# Nanobody contacts on a cyclophilin TM1367-like domain

A tryptophan set in a surface loop is the most distinctive residue of the chosen site on the target, a cyclophilin TM1367-like domain-containing protein. Near it lie a second tryptophan, a tyrosine, a short helix and several charged side chains. A script introduced changes into a nanobody directed at this site, and each mutant was compared with the running best. Nothing was measured in the laboratory: all structures and effects on binding were computed.

Target sequence: MVETKILIDFEDIGIVECTLSDENNPRTYAAVLSRIPFESRANTWGAEIYFDTPITASIENSKKKVNIGDVAYWPPGKALCLFFGPTLASKGSEPVAASPVNVIGKVTKNIDVLSKVKDGTRLMVRFT

Starting nanobody, numbered sequentially rather than by an antibody scheme: EVQLVESGGGLVQAGGSLRLSCVASGISVSSSVMAWYRQPPGNERDWVATIKKRGTNYADSVKGRFTVSRDNAKNTLYLQMNSLEPEDTATYYCWDAFRDIWGQGTLVTVSS

Backbone model:
């Protein structure tokens, strides 16, 4: 298992730290790291932030039911997703993705920043 | 009730063009993430194209030949397919990501 720390800097709002690992989705993990750093713009979907990436990856070991704090890649949208509570697909308190996602890590610091992020917020994904 | 209805499929010769439509009801196409998938005969359903609030994405096999778009006034998603090849023969489905709703599909047959 290999781990890598990254930062997601939401302009004028705050910075979250994520720890990514190759444990569950090693090909997606490698693909994501190969394109850092990059800029994007946030989208919200309940208690989920997602944003476009320059990353291409296929379905790997994907799932729809995820955990609070999960960082995942969503192939149909070429997007990274940050889950911090129930989404509009959720039936209860746990986050549910719109379709299967490749989980590659967790938000490990400042998860509360995500609740302040709005549609269109500029962001930068970078190494620590 | 959310419904998606595809149309515009048919028989076309290789090199030809076709435009598929997906009329939505019960949702707004402008506020959702929507995609086109296709199922070749005897095969699994394959991703083709996605349209998001910001941007579009395409499978490598269709990049440069297919264009996904939407008309908000008609609440309709389109797939413009150019330079069609026999390998593009499939039933084409539209999908609303946020509600996990599929249409019934429209058959496209590309003859050589």

## The patch between target Arg41 and Asp119

The first mutant carried leucine in place of Ser30, tyrosine in place of Arg54 and arginine in place of Phe98. Ser30 (CDR1) had no lasting contact, Arg54 (CDR2) hydrogen-bonded to target Asn43, and Phe98 (CDR3) rested on target Trp45. The combination was predicted to be neutral and was not kept. Tyr54 spread across target Arg41, Asn43, Asp119 and Gly120, and Arg98 paired with target Glu48, but binder Asp100 lost its salt bridge to target Lys64. Gains and losses may have cancelled.

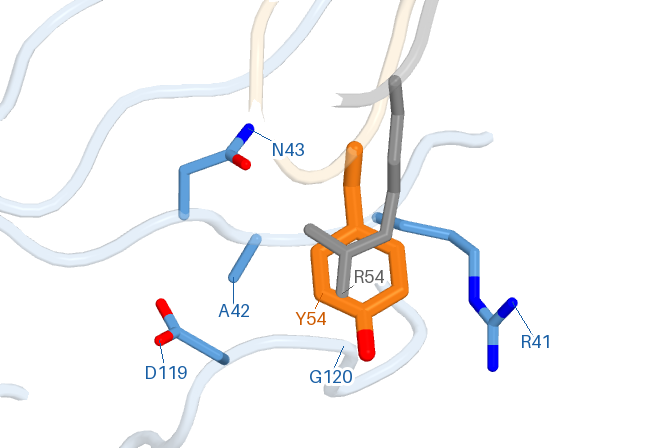
Tyrosine (orange) in place of binder Arg54 (gray), with target Arg41, Asn43, Asp119 and Gly120 (blue). Only one of the repeated predictions is pictured each time, with dashes for its possible hydrogen bonds; the text goes by what most predictions agree on, which may be fewer bonds.

Tryptophan in place of Arg54, the partner of target Asn43, was then tried alone. This mutant was far superior by the score and became the running best. The indole lay against target Arg41, Asp119 and Gly120, while its backbone hydrogen-bonded to Asn43. A broad ring probably covered this patch better than a flexible chain, without bringing positive charge near Arg41.

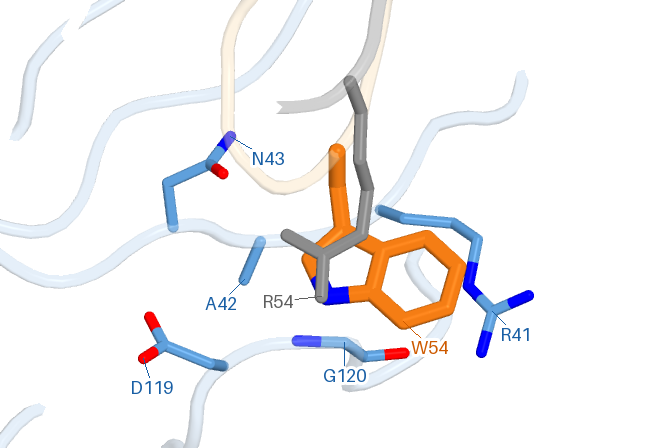
Tryptophan in place of binder Arg54, beside target Arg41, Asn43, Asp119 and Gly120.

Next came glutamate in place of both Trp54 and Gly55, with tyrosine in place of Phe98. Trp54 had covered the Arg41 patch, Gly55 had grazed target Asp52, and Phe98 had touched target Trp45, Tyr50 and Ala98. The predicted effect was strongly negative, and no reliable complex emerged. Losing the ring while adding acids near two target aspartates was a plausible cause, although no change was isolated.

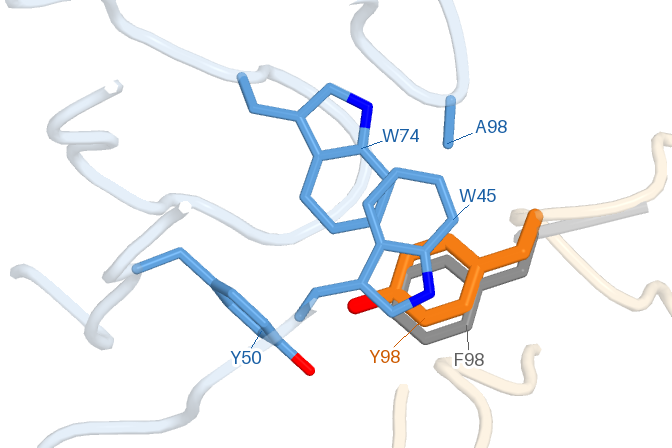
Tyrosine in place of binder Phe98, laid onto the earlier pose, with target Trp45, Tyr50, Trp74 and Ala98.

## The aromatic face of target Trp45, Tyr50 and Trp74

The fourth mutant had proline in place of Val29, leucine in place of Val33 and glutamine in place of Phe98. In CDR1, Val29 had no persistent partner and Val33 met target Tyr50 and Trp74; Phe98 lay against target Trp45, Tyr50 and Ala98. The set was predicted to stabilize the complex greatly, and all three changes joined Trp54 in the running best. Leu33 bridged target Trp45 and Trp74, Gln98 touched target Leu88, and Pro29 made no steady contact. The binder's framework Trp47 gained a hydrogen bond to the backbone of target Pro76. Leucine may have taken over from phenylalanine in covering Trp45, but the credit could not be divided.

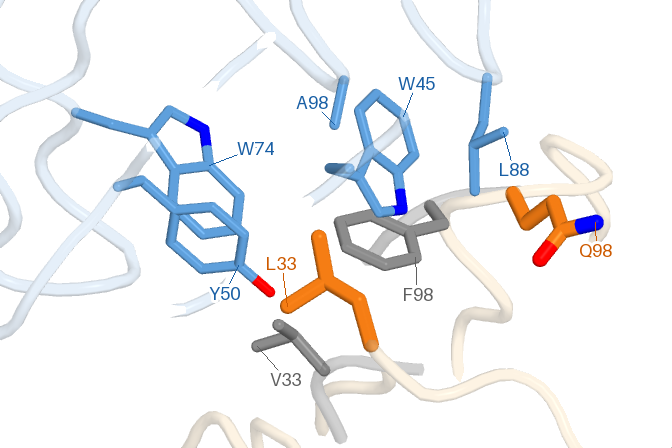
Leucine in place of binder Val33 and glutamine in place of Phe98, among target Trp45, Tyr50, Trp74, Leu88 and Ala98.

Isoleucine in place of Leu33 was combined with serine in place of Thr50 and valine in place of Ala97. Leu33 had spanned the two target tryptophans, Thr50 (CDR2) had touched target Trp74 and bonded to the Pro76 backbone, and Ala97 (CDR3) had brushed target Trp45 and Ala98. Together they were expected to hurt badly. The nanobody could not be placed with confidence, perhaps because even conservative changes add up on a closely fitted surface.

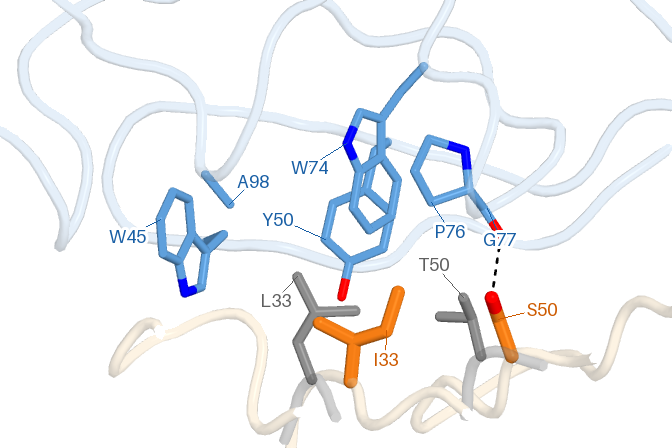
Isoleucine in place of binder Leu33 and serine in place of Thr50, near target Trp45, Tyr50, Trp74 and Pro76.

On its own, isoleucine in place of Leu33, the bridge between target Trp45 and Trp74, was inferior by the score, though less severely. Ile33 kept both contacts and added target Tyr50, so the contacts did not explain the loss. Branching nearer the backbone may have fitted the rings less well.

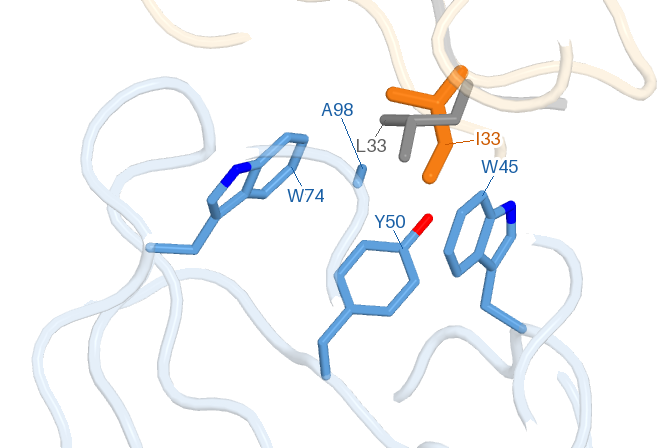
Isoleucine in place of binder Leu33, with target Trp45, Tyr50, Trp74 and Ala98.

Another mutant placed isoleucine, methionine and arginine in place of Ser32, Gly55 and Asp100, respectively. The old residues had only skimmed target Trp45, Asp52 and Lys64, in that order. The result was predicted to be highly deleterious, with no dependable binding geometry. The larger side chains may have lacked room, and Arg100 may have been repelled by target Lys64.

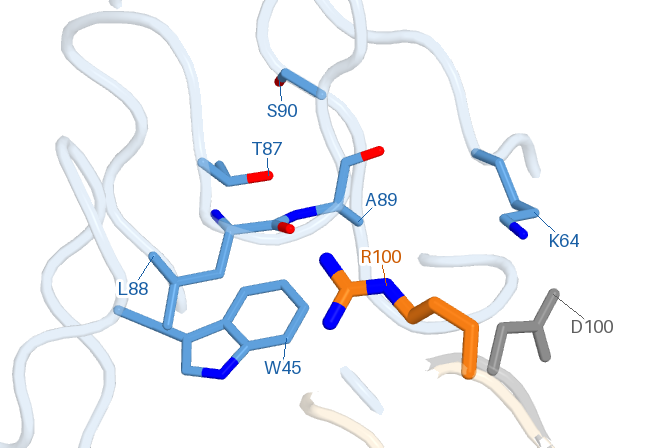
Arginine in place of binder Asp100, laid onto the earlier pose, near target Trp45, Lys64 and Leu88.

The eighth mutant brought tyrosine in place of Trp54, arginine in place of Ala97 and asparagine in place of Gln98. These residues had respectively covered the Arg41 patch, brushed target Trp45 and Ala98, and touched target Leu88. The changes were predicted to destabilize the complex sharply. Arg97 reached target Glu48, Tyr50, Trp74 and the Trp45 backbone, and Asn98 bonded to Tyr50, but the nanobody shifted. Tyr54 had no steady partner, Leu33 left target Trp45, and Trp47 lost its bond to target Pro76. The new CDR3 contacts apparently came at the expense of established ones.

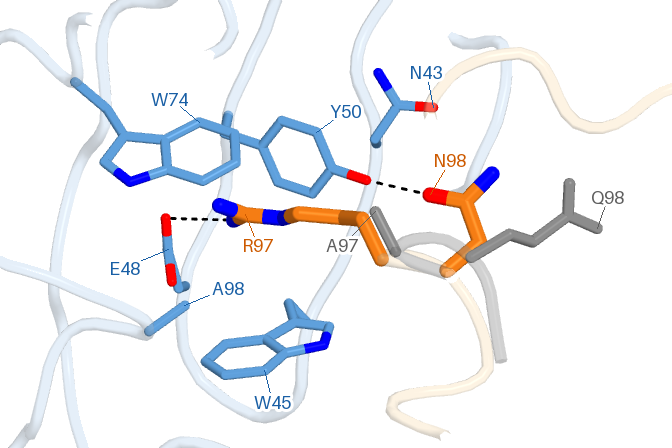
Arginine in place of binder Ala97 and asparagine in place of Gln98, with the old binder laid onto the new pose, near target Trp45, Glu48, Tyr50 and Trp74.

## Long and aromatic side chains of CDR2 and CDR3

Arginine in place of Trp54 restored the starting residue at the patch of target Arg41, Asp119 and Gly120. The mutant was far inferior by the score. Arg54 retained the backbone bond to target Asn43 and touched Gly120, but no longer covered Arg41 or Asp119, and binder Trp47 and Asn57 each lost a hydrogen bond. The ring therefore seemed to steady more than its own surroundings.

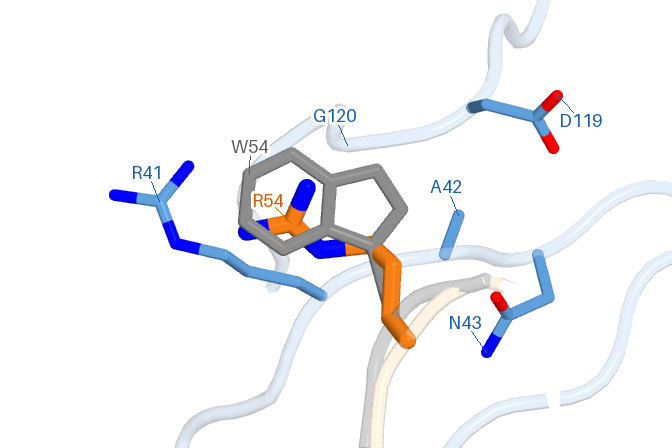
Arginine in place of binder Trp54, with target Arg41, Asn43, Asp119 and Gly120.

Leucine in place of Trp95 altered a CDR3 residue that lay against target Trp74, Ala98 and Ser99. A large negative effect was predicted, and no trustworthy pose was found. Leucine, though hydrophobic, was probably too small to fill the indole's space.

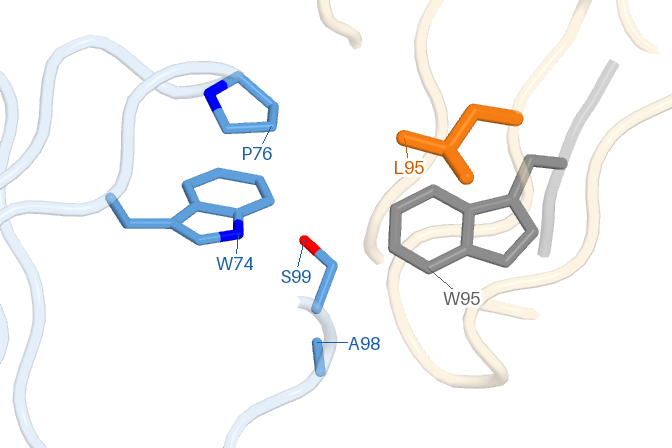
Leucine in place of binder Trp95, near target Trp74, Pro76, Ala98 and Ser99.

In CDR2, histidine was put in place of Lys52, which had lain along target Tyr50, formed a salt bridge with target Asp52 and bonded to the Gly77 backbone. This was expected to hurt severely, and the complex became uncertain. Shorter and mostly uncharged, histidine was unlikely to serve all three partners.

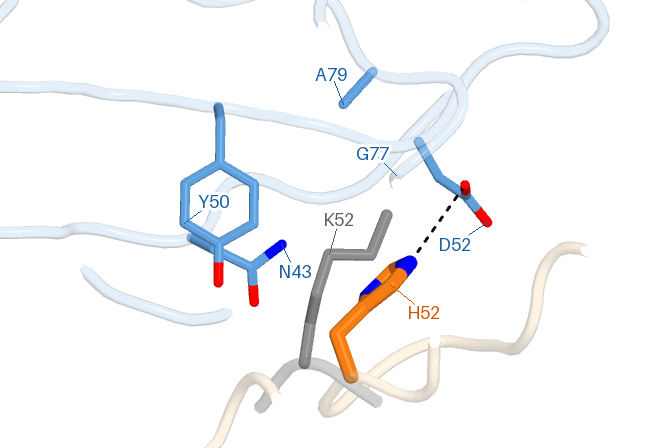
Histidine in place of binder Lys52, with target Tyr50, Asp52 and Gly77.

Glutamine in place of Trp95 offered a polar side chain to the surface of target Trp74, Ala98 and Ser99. It was predicted to be strongly deleterious and gave no convincing pose. Together with the leucine result, this suggested a need for a large, flat side chain.

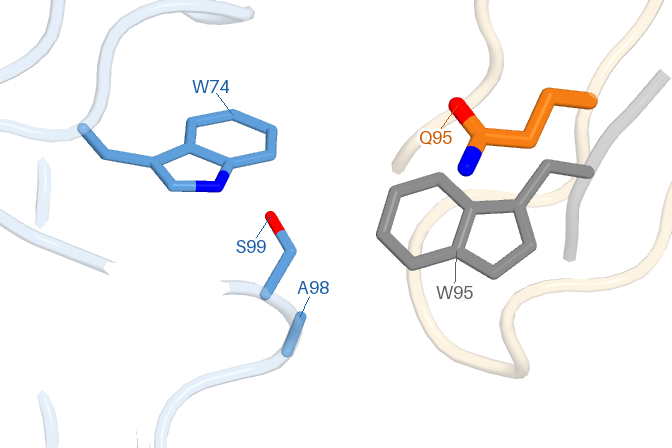
Glutamine in place of binder Trp95, beside target Trp74, Ala98 and Ser99.

Tyrosine in place of Trp54, over the Arg41 patch, was also tried singly. The predicted effect was neutral, and tryptophan stayed. Tyr54 reproduced the contacts with target Arg41, Asp119 and Gly120 and the backbone bond to Asn43. Either ring evidently sufficed, which pointed to the CDR3 changes as the likelier trouble in the eighth mutant.

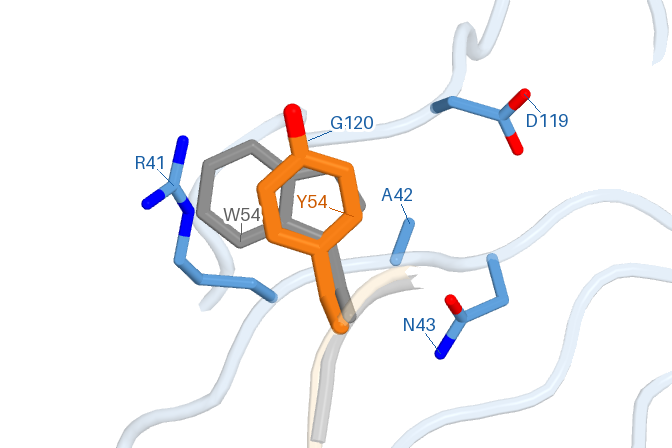
Tyrosine in place of binder Trp54, with target Arg41, Asn43, Asp119 and Gly120.

## Polar contacts around the rim and the target helix

One mutant combined leucine in place of Ser30, aspartate in place of Ser32 and arginine in place of Gln98. Ser30 had no stable contact, Ser32 just reached target Trp45, and Gln98 met target Leu88. The set was predicted to destabilize the complex greatly, and no credible arrangement remained. Leu30 and Arg98 had appeared in the neutral first mutant, so suspicion fell on a charged Asp32 beside Trp45, although the backgrounds differed.

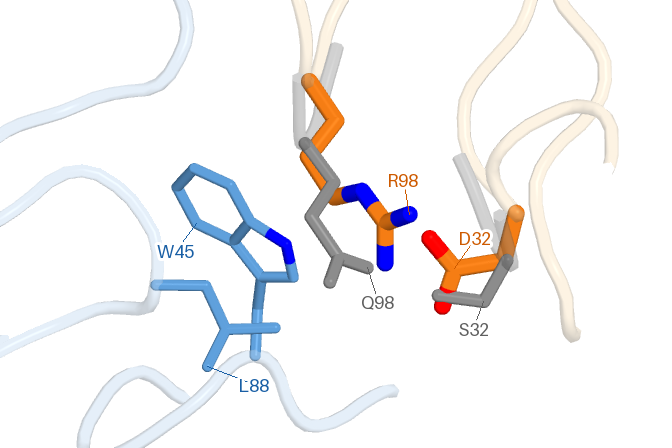
Arginine in place of binder Gln98 and aspartate in place of Ser32, near target Trp45 and Leu88.

Valine in place of Ser32 was tried with leucine in place of Lys53 and glycine in place of Asn57. Ser32 had grazed target Trp45; in CDR2, Lys53 had formed a salt bridge with target Asp119, and Asn57 had bonded to target Asp52 and Gly77 while touching Lys78. The mutant was markedly inferior by the score. None of the new residues held a contact, and the nanobody moved, separating Leu33 from target Trp45. The lost polar links had probably helped to hold CDR2 in position.

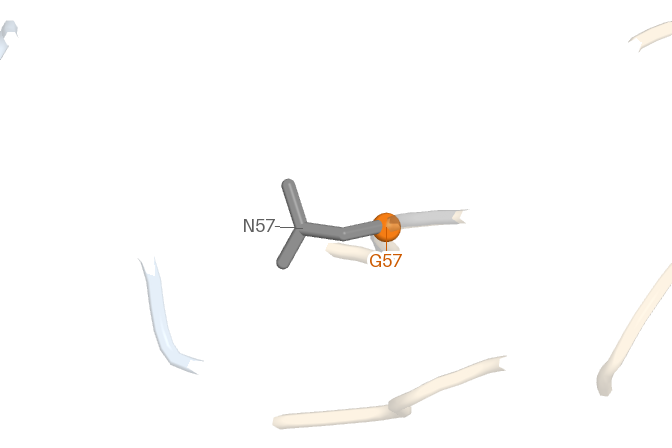
Glycine in place of binder Asn57, with the old binder laid onto the new pose and no target residue close enough to draw.

Lysine in place of both Thr50 and Tyr58 was accompanied by serine in place of Gly55. Thr50 had contacted target Trp74 and the Pro76 backbone, Tyr58 had made a backbone hydrogen bond to target Lys78, and Gly55 had skimmed target Asp52. The predicted effect was heavily negative, and the pose could not be settled. Crowding at binder position 50 or added positive charge near target Lys78 may have contributed.

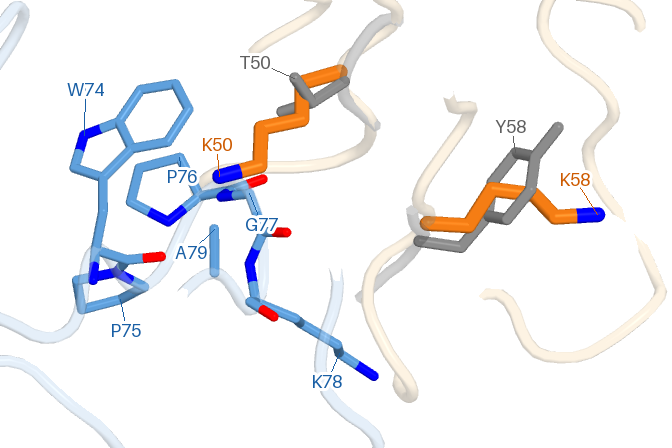
Lysine in place of binder Thr50 and Tyr58, laid onto the earlier pose, along target Trp74, Pro76, Gly77 and Lys78.

## What the predictions favor

The best design overall was the fourth mutant, which differed from the start by Pro29, Leu33, Trp54 and Gln98. It was far superior to the start by the score, and its interface was modelled with confidence.

Final nanobody: EVQLVESGGGLVQAGGSLRLSCVASGISPSSSLMAWYRQPPGNERDWVATIKKWGTNYADSVKGRFTVSRDNAKNTLYLQMNSLEPEDTATYYCWDAQRDIWGQGTLVTVSS

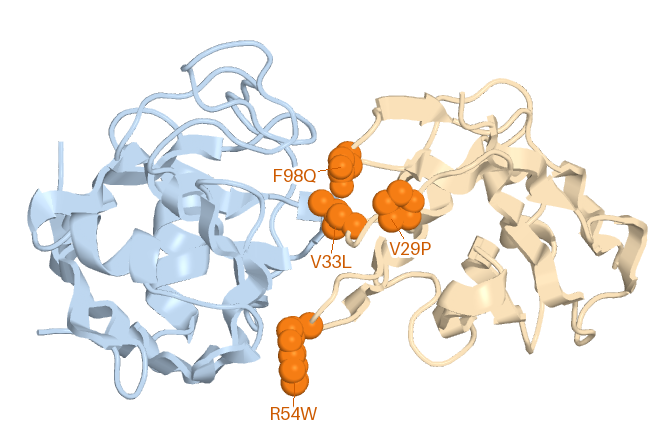
The final complex, with the target pale blue, the binder pale orange and the side chains that differ from the start as orange spheres.

Single changes gave the clearest evidence. The predictions favored tryptophan or tyrosine at binder position 54 over target Arg41, Asp119 and Gly120; tryptophan at 95 against target Trp74; lysine at 52 reaching target Asp52 and Gly77; and leucine rather than isoleucine at 33, between the target's two tryptophans.

With less direct support, they favored keeping binder Lys53 opposite target Asp119, and binder Trp47, Thr50 and Asn57 bonded to the backbone of the target helix at Pro76 and Gly77. They argued against arginine at binder position 54, histidine at 52 and smaller side chains at 95. Added bulk or charge at binder positions 32, 55 and 97 also appeared best avoided, although it was only ever tried alongside other changes.